Biochemist: The target is an acyl carrier protein from a Planctomycetota bacterium: MGIPTINQRVTAAIAEEFELDSAQITPDARLIEDLGLDSLDSVDLIAALEREFKVKCPEAEARNLRTVGEIFEFVAQLQPA

The starting antibody Fv, each chain numbered sequentially, is: VH: QVQLVQSGAEVKKPGSSVKVSCKASGGLFSIFLISWVRQAPGQGLEWMGWIRVFDGKTNYAQKFQGRVIITADESSNTAYMELNSLKSEDTAVYYCAKKSFYDYESGDYTPSSPLAIWGQGTMVTVSS VL: DIVLTQTPLSLPVSLGDQASISCRSSQSLLHSNGNTYLHWYLQKPGQSPKLLIYKVSNRASGVPDRFSGSGSGTDFTLKISRVEAEDLGVYFCSQTLRYNRATFGAGTKLELK

Here is the predicted structure of the unmutated complex.
Amino acid sequence: MGIPTINQRVTAAIAEEFELDSAQITPDARLIEDLGLDSLDSVDLIAALEREFKVKCPEAEARNLRTVGEIFEFVAQLQPA
Amino acid sequence: QVQLVQSGAEVKKPGSSVKVSCKASGGLFSIFLISWVRQAPGQGLEWMGWIRVFDGKTNYAQKFQGRVIITADESSNTAYMELNSLKSEDTAVYYCAKKSFYDYESGDYTPSSPLAIWGQGTMVTVSS
Amino acid sequence: DIVLTQTPLSLPVSLGDQASISCRSSQSLLHSNGNTYLHWYLQKPGQSPKLLIYKVSNRASGVPDRFSGSGSGTDFTLKISRVEAEDLGVYFCSQTLRYNRATFGAGTKLELK
């Protein structure tokens, strides 16, 4: 059993929170246009990410995220290097 | 595609300050980590520090601590590097560069990454 | 304060030669997550540096397979199997082990004999 990657953890959190097929959650996927999430879902997304990664996300900045790839990059820079 | 375009060349006197701009286009600037690296004529690369745009957190190389100020303005998608108390040995090309957190080999993201996107450089000449 | 030492500082070649550049780190670049954060850049005359190799051996997008990286711990090597004219320039190793801080080697100038 390996340690889950950032991609795996983010994908699972999004899939579970919004009841999506993990196969749809690709870096190119647009949150609104491709995954069907609305602007109000950004609150739930932030909460899911904070819960998964034990971080505090600036809500205003996180609401600017448009693609899954941007979420991956945002989470990556919050992790200890 | 992310691009970084820097301000033009500057000539400065010793003791003065310089502020170099780095305007980003493409991508989402608020989630960028922008580094500054300089290169004196005929010399190697010297990392100066970075800024995490969304919260303004900075991390400076010890050599420049107290002389360098790195800032970002999200409204204009522009990062800045200000170097104070200039000396002739500060004559260099100053680059901004964006860290990429994407690992092309694995297709995954990683918390530490190389400088993938570089600006064109800004020549700063310090002479009396 | 991680110091990177490159050898040689100047590497004269003929086109078609194999070239080898060494980078040695003052401390291990192996992270607890299993990654080794040693990278290579190429700076062609009059240009900004460009990422060539990341995490020891992974070629950046668009980098030809004649470039290969190897090494572990503190000792790293960049090899060019057949030098072409567009490969001329200065090669830098770099590390980003902790806090996304970087340091660079002094550079190796690959130039024609």

Structural biologist: None of these binders has been made or tested; structures and outcomes alike are predictions.

Biochemist: The first trial is heavy G27S, at a glycine that grazes target R66. Does it cost any binding?

Structural biologist: Yes, predicted binding falls sharply, so the starting design remains the baseline. No reliable pose emerges. Perhaps this loop needs glycine's backbone freedom.

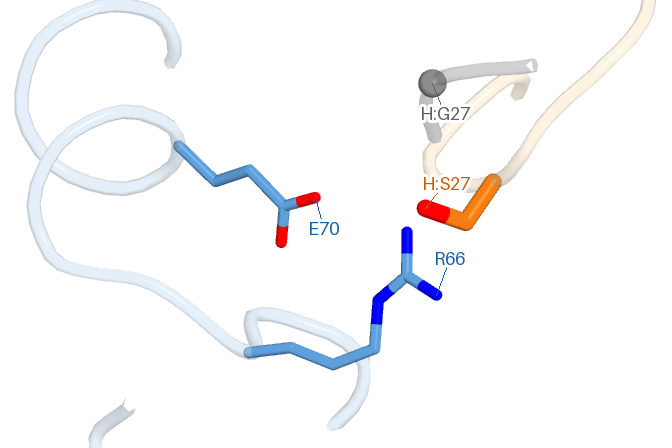
Heavy G27S overlaid on the earlier pose near target R66 and E70, with old side chains gray, new ones orange and target residues blue. In every panel, a dashed line is a polar contact in that particular model; the text goes by what most predictions agree on, which may be fewer bonds.

Biochemist: Estimate the effect of heavy F54D/S112K with light L97I. Heavy F54 lies against target P58, E61, F74, Q77 and L78; the other two make no lasting contact.

Structural biologist: They likely impair binding severely, and the placement becomes uncertain. Swapping a ring for a carboxylate near target E61 is suspect, but the substitutions are not separated.

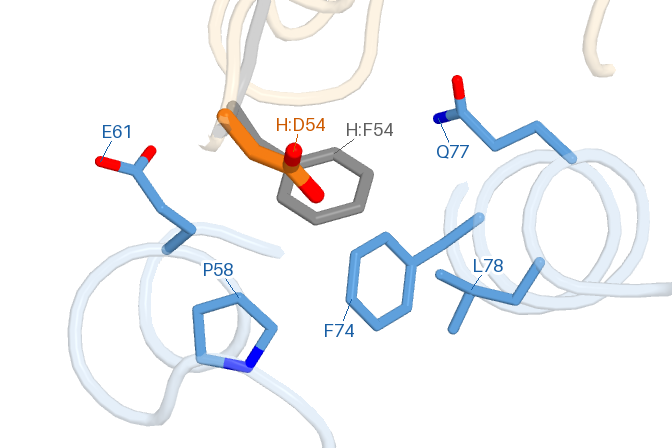
Heavy F54D overlaid on the earlier pose, with target P58, E61, F74, Q77 and L78.

Biochemist: Evaluate heavy I31L/D108Q. Heavy I31 touches target L65, E70, E73 and F74, and its backbone hydrogen-bonds to Q77. Heavy D108 hydrogen-bonds to target T5 and N7.

Structural biologist: Predicted affinity increases, making this the baseline. Leucine keeps the same partners, while glutamine still touches both target residues but bonds only to T5. Heavy S30 also loses its bond to target E61. The contacts don't explain the gain, though shedding negative charge may suit this acidic target.

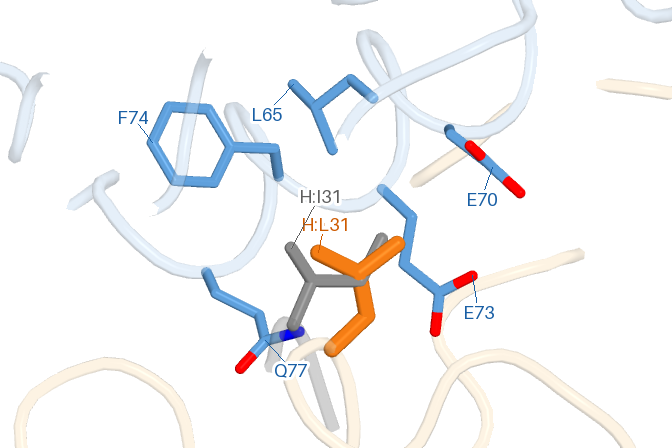
Heavy I31L with target L65, E70, E73, F74 and Q77.

Biochemist: Light Y99 and N100 only brush target A81. Would light Y99N/N100Y outcompete the baseline?

Structural biologist: Yes, it is predicted to, and both substitutions carry forward. Light Y100 hydrogen-bonds to the backbone of target A76, Q77 and Q79 and rests against Q77 and A81, while light N99 stays peripheral. The longer tyrosine plausibly reaches free backbone groups where the target's last helix ends, though it is not tried alone.

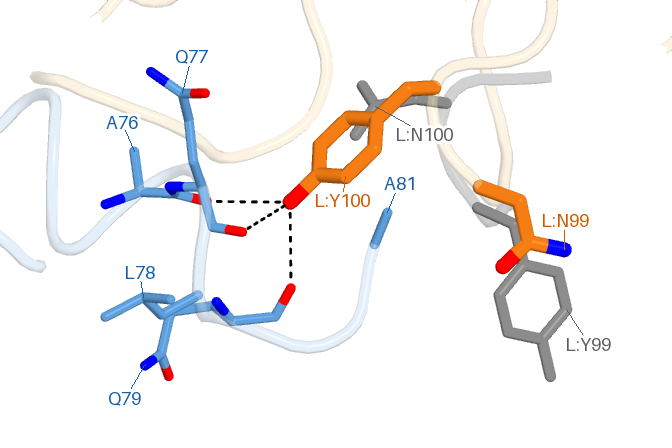
Light Y99N/N100Y with target A76, Q77, L78, Q79 and A81.

Biochemist: How does heavy L31Y/P111I compare? Heavy L31 sits among target L65, E70, E73 and F74, and heavy P111 meets target Q79 and A81.

Structural biologist: Its predicted affinity falls far short of the baseline's, with no dependable pose. Tyrosine may be too bulky there, or the loop may miss proline's rigidity.

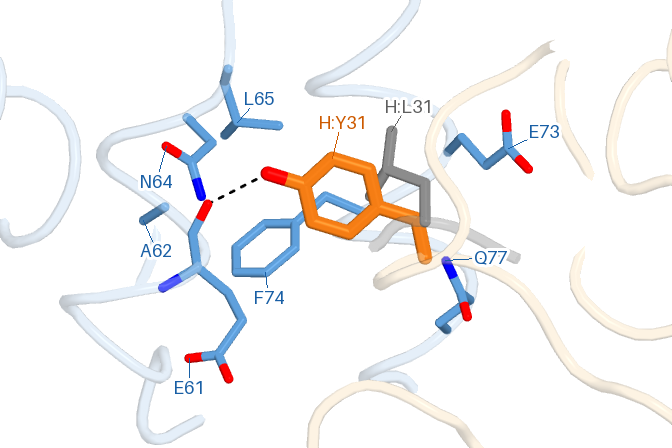
Heavy L31Y with target E61, A62, N64, L65, E73, F74 and Q77.

Biochemist: Is there a cost to heavy P111W with light Y100Q? The proline touches target Q79 and A81, and the tyrosine bonds to the target's backbone.

Structural biologist: Yes, a large predicted loss. Tryptophan reaches target I6, A76 and P80, but glutamine merely skims A76. The new packing probably cannot replace the tyrosine's hydrogen bonds.

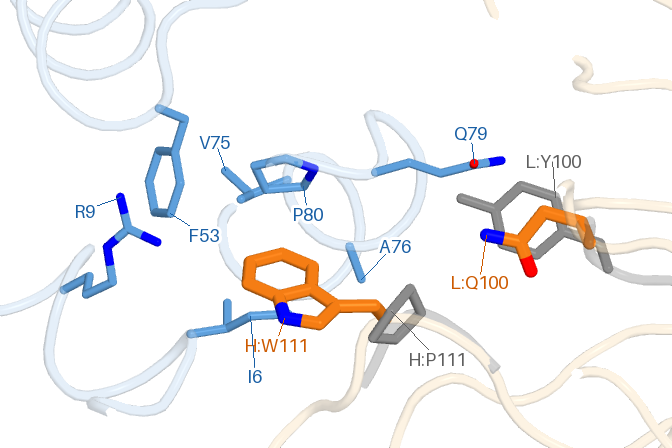
Heavy P111W and light Y100Q with target I6, R9, F53, V75, A76, Q79 and P80.

Biochemist: What do you expect from heavy L31V with light R98M? The leucine contacts target L65, E70, E73 and F74; the arginine hardly reaches target A81.

Structural biologist: Binding likely weakens, so the baseline stands. Valine loses target L65 and E70, perhaps being too short. Methionine stays marginal, but removing a positive charge could also matter.

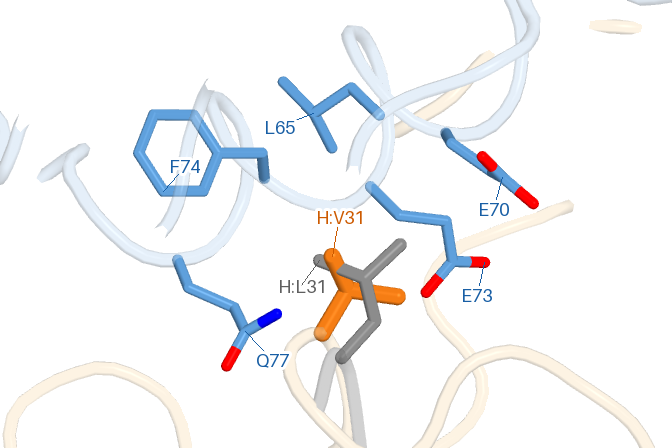
Heavy L31V with target L65, E70, E73, F74 and Q77.

Biochemist: Evaluate heavy L31V/L33D/F54N. Heavy L31 and F54 both lean on target F74, and heavy L33 grazes target Q77.

Structural biologist: Computed affinity drops steeply, and no clear pose remains. Losing nonpolar surface and adding negative charge could both contribute.

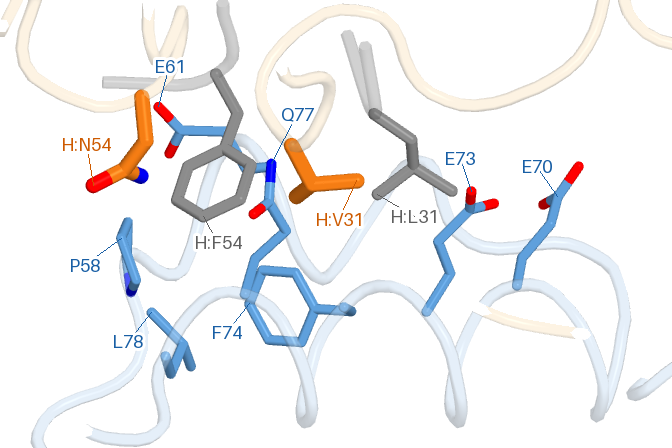
Heavy L31V/F54N with target P58, E61, E70, E73, F74, Q77 and L78.

Biochemist: Would heavy L31F/Y109R beat the baseline? The leucine adjoins target L65 and F74. The tyrosine lies on target F72 and E73, with its backbone bonded to N7.

Structural biologist: No, it is predicted to lose badly, and its position is unresolved. Phenylalanine may crowd the site, or arginine may replace the flat ring poorly.

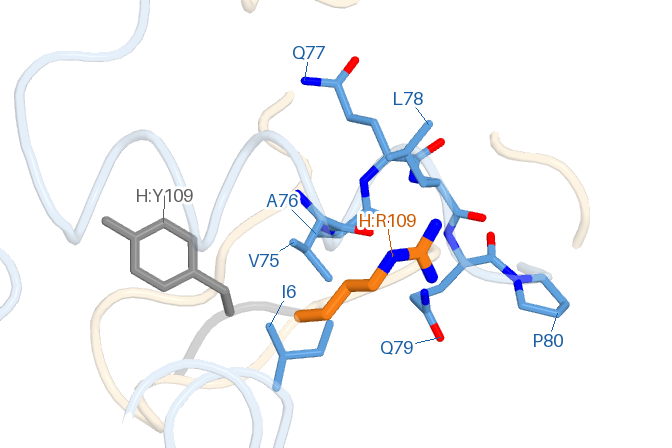
Heavy Y109R overlaid on the earlier pose, with target I6 and V75 through P80.

Biochemist: How does heavy L31N alone compare, given the leucine's packing against target L65, E70, E73 and F74?

Structural biologist: It outperforms the baseline in the prediction and replaces it. Asparagine hydrogen-bonds to the backbone of target E70 and keeps the F74 contact and the backbone bond to Q77. Neighboring heavy S30 gains bonds to target E61 and N64. A compact, neutral amide seems to fit this partly polar site better than leucine.

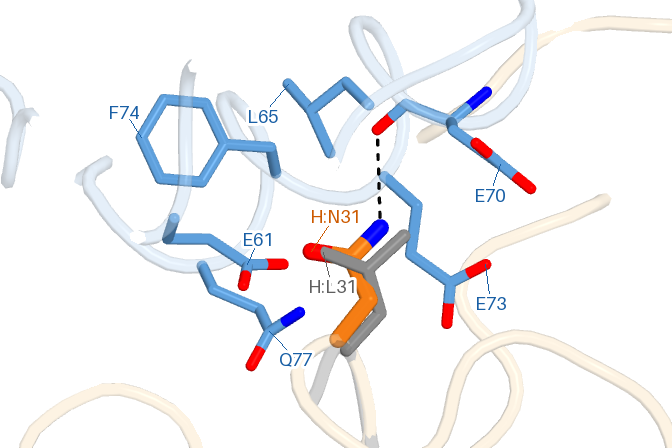
Heavy L31N with target E61, L65, E70, E73, F74 and Q77.

Biochemist: Does heavy G56S/Y104P/S113G cost anything? None of those residues contacts the target consistently.

Structural biologist: No, it gains predicted binding and becomes the baseline. The new residues also make no lasting contact, although heavy L28 picks up target L65. Changes involving glycine and proline may adjust loop shape, but no single substitution can take credit.

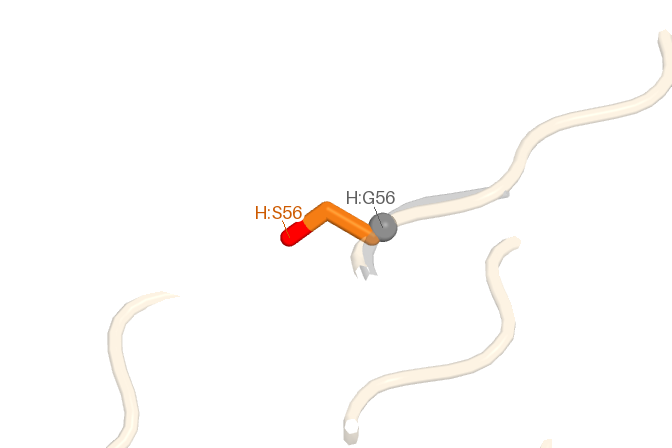
Heavy G56S, with no target residue close enough to draw.

Biochemist: Estimate the effect of heavy F54L/F101I. Heavy F54 spans target P58, E61, F74, Q77 and L78, while heavy F101 covers target E73, A76 and Q77.

Structural biologist: It likely impairs binding, and we keep the baseline. Leucine loses target L78, isoleucine retains only E73, and light Y100 loses part of its hold. The smaller side chains apparently cover this helix less well than the rings.

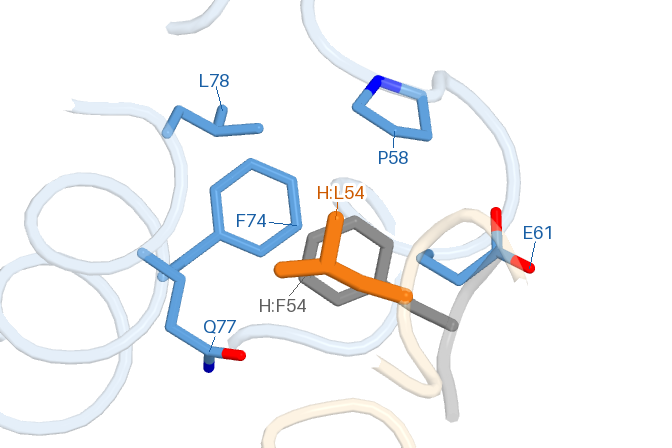
Heavy F54L with target P58, E61, F74, Q77 and L78.

Biochemist: Evaluate heavy F54Y, which adds a hydroxyl to the ring lying against target P58, F74 and L78.

Structural biologist: Predicted affinity decreases greatly. Tyrosine keeps all the same partners, and only the bond from heavy S30 to target N64 disappears, so contacts hardly explain so large a drop. The hydroxyl may be poorly accommodated in this largely nonpolar patch.

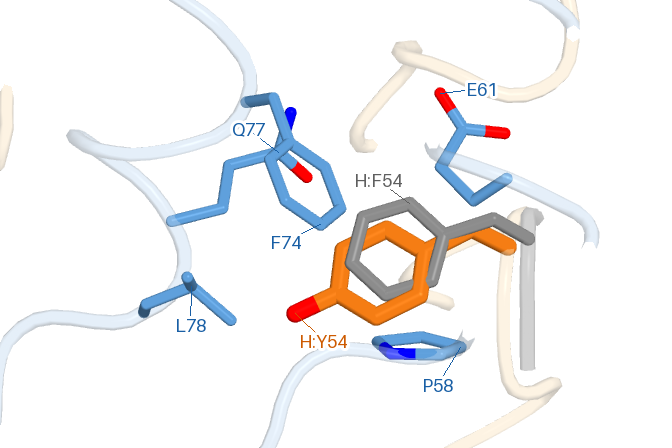
Heavy F54Y with target P58, E61, F74, Q77 and L78.

Biochemist: Heavy N31 bonds to the backbone of target E70 and touches F74. Would heavy N31D outcompete the baseline?

Structural biologist: No, it is expected to lose by far, with no trustworthy pose. Aspartate is similar in size, but its side chain cannot donate a hydrogen bond, and target E70 and E73 probably repel it.

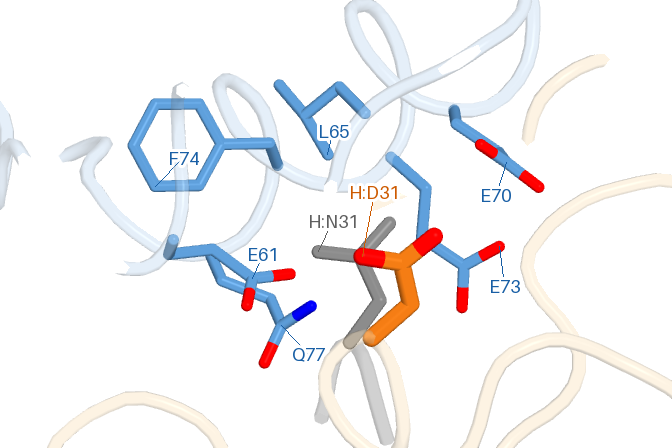
Heavy N31D overlaid on the earlier pose, with target E61, L65, E70, E73, F74 and Q77.

Biochemist: How does heavy N31I/F54Y compare? The asparagine bonds to target E70, and the phenylalanine reaches from target P58 to Q77 and L78.

Structural biologist: It falls short of the baseline in the prediction, though by less than heavy F54Y alone. Isoleucine packs against target E70, E73 and F74 without the side-chain bond, and tyrosine loses Q77 and L78. Both losses plausibly hurt, but they don't explain why the pair suffers less.

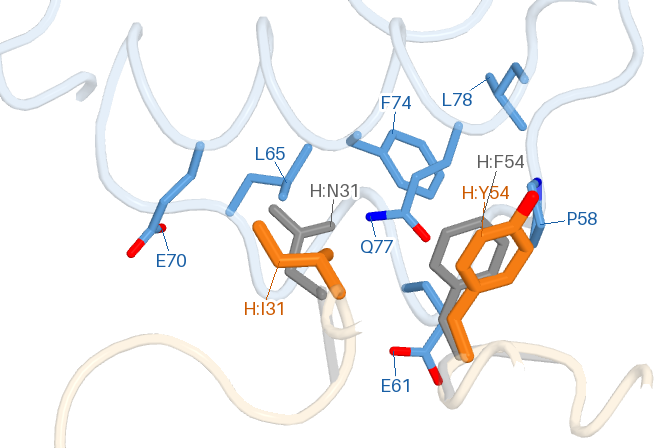
Heavy N31I/F54Y with target P58, E61, L65, E70, F74, Q77 and L78.

Biochemist: Which design is best overall?

Structural biologist: The one carrying heavy I31N/G56S/Y104P/D108Q/S113G and light Y99N/N100Y. It has a confidently modelled interface and far better predicted binding than the start.

Its sequence is: VH: QVQLVQSGAEVKKPGSSVKVSCKASGGLFSNFLISWVRQAPGQGLEWMGWIRVFDSKTNYAQKFQGRVIITADESSNTAYMELNSLKSEDTAVYYCAKKSFYDPESGQYTPSGPLAIWGQGTMVTVSS VL: DIVLTQTPLSLPVSLGDQASISCRSSQSLLHSNGNTYLHWYLQKPGQSPKLLIYKVSNRASGVPDRFSGSGSGTDFTLKISRVEAEDLGVYFCSQTLRNYRATFGAGTKLELK

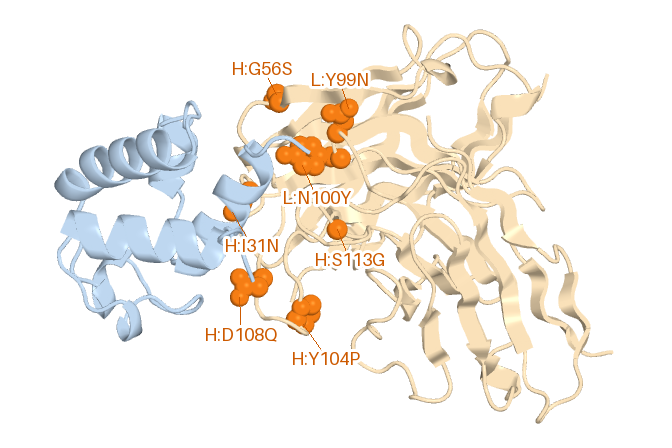
The final complex, with the target pale blue, the binder pale orange and side chains that differ from the start as orange spheres.

Biochemist: What does this target want from a binder?

Structural biologist: The predictions favor covering its last helix, from E70 to L78, with aromatic rings and neutral hydrogen-bonding groups. They prefer phenylalanine at heavy 54, against target P58, F74 and L78, and asparagine at heavy 31, bonded to the target's E70 backbone. Tyrosine at light 100 suits the helix end, while heavy F101 and Y109 lie along the helix. Heavy K98 pairs with target E73, heavy S30 bonds to target E61 and N64, and heavy Q108 to target T5.

Single substitutions argue against serine at heavy 27, tyrosine at heavy 54 and aspartate at heavy 31. Combined ones warn, less firmly, against rings or valine at heavy 31, smaller or polar residues at heavy 54, and replacing heavy F101, Y109, P111 or light Y100.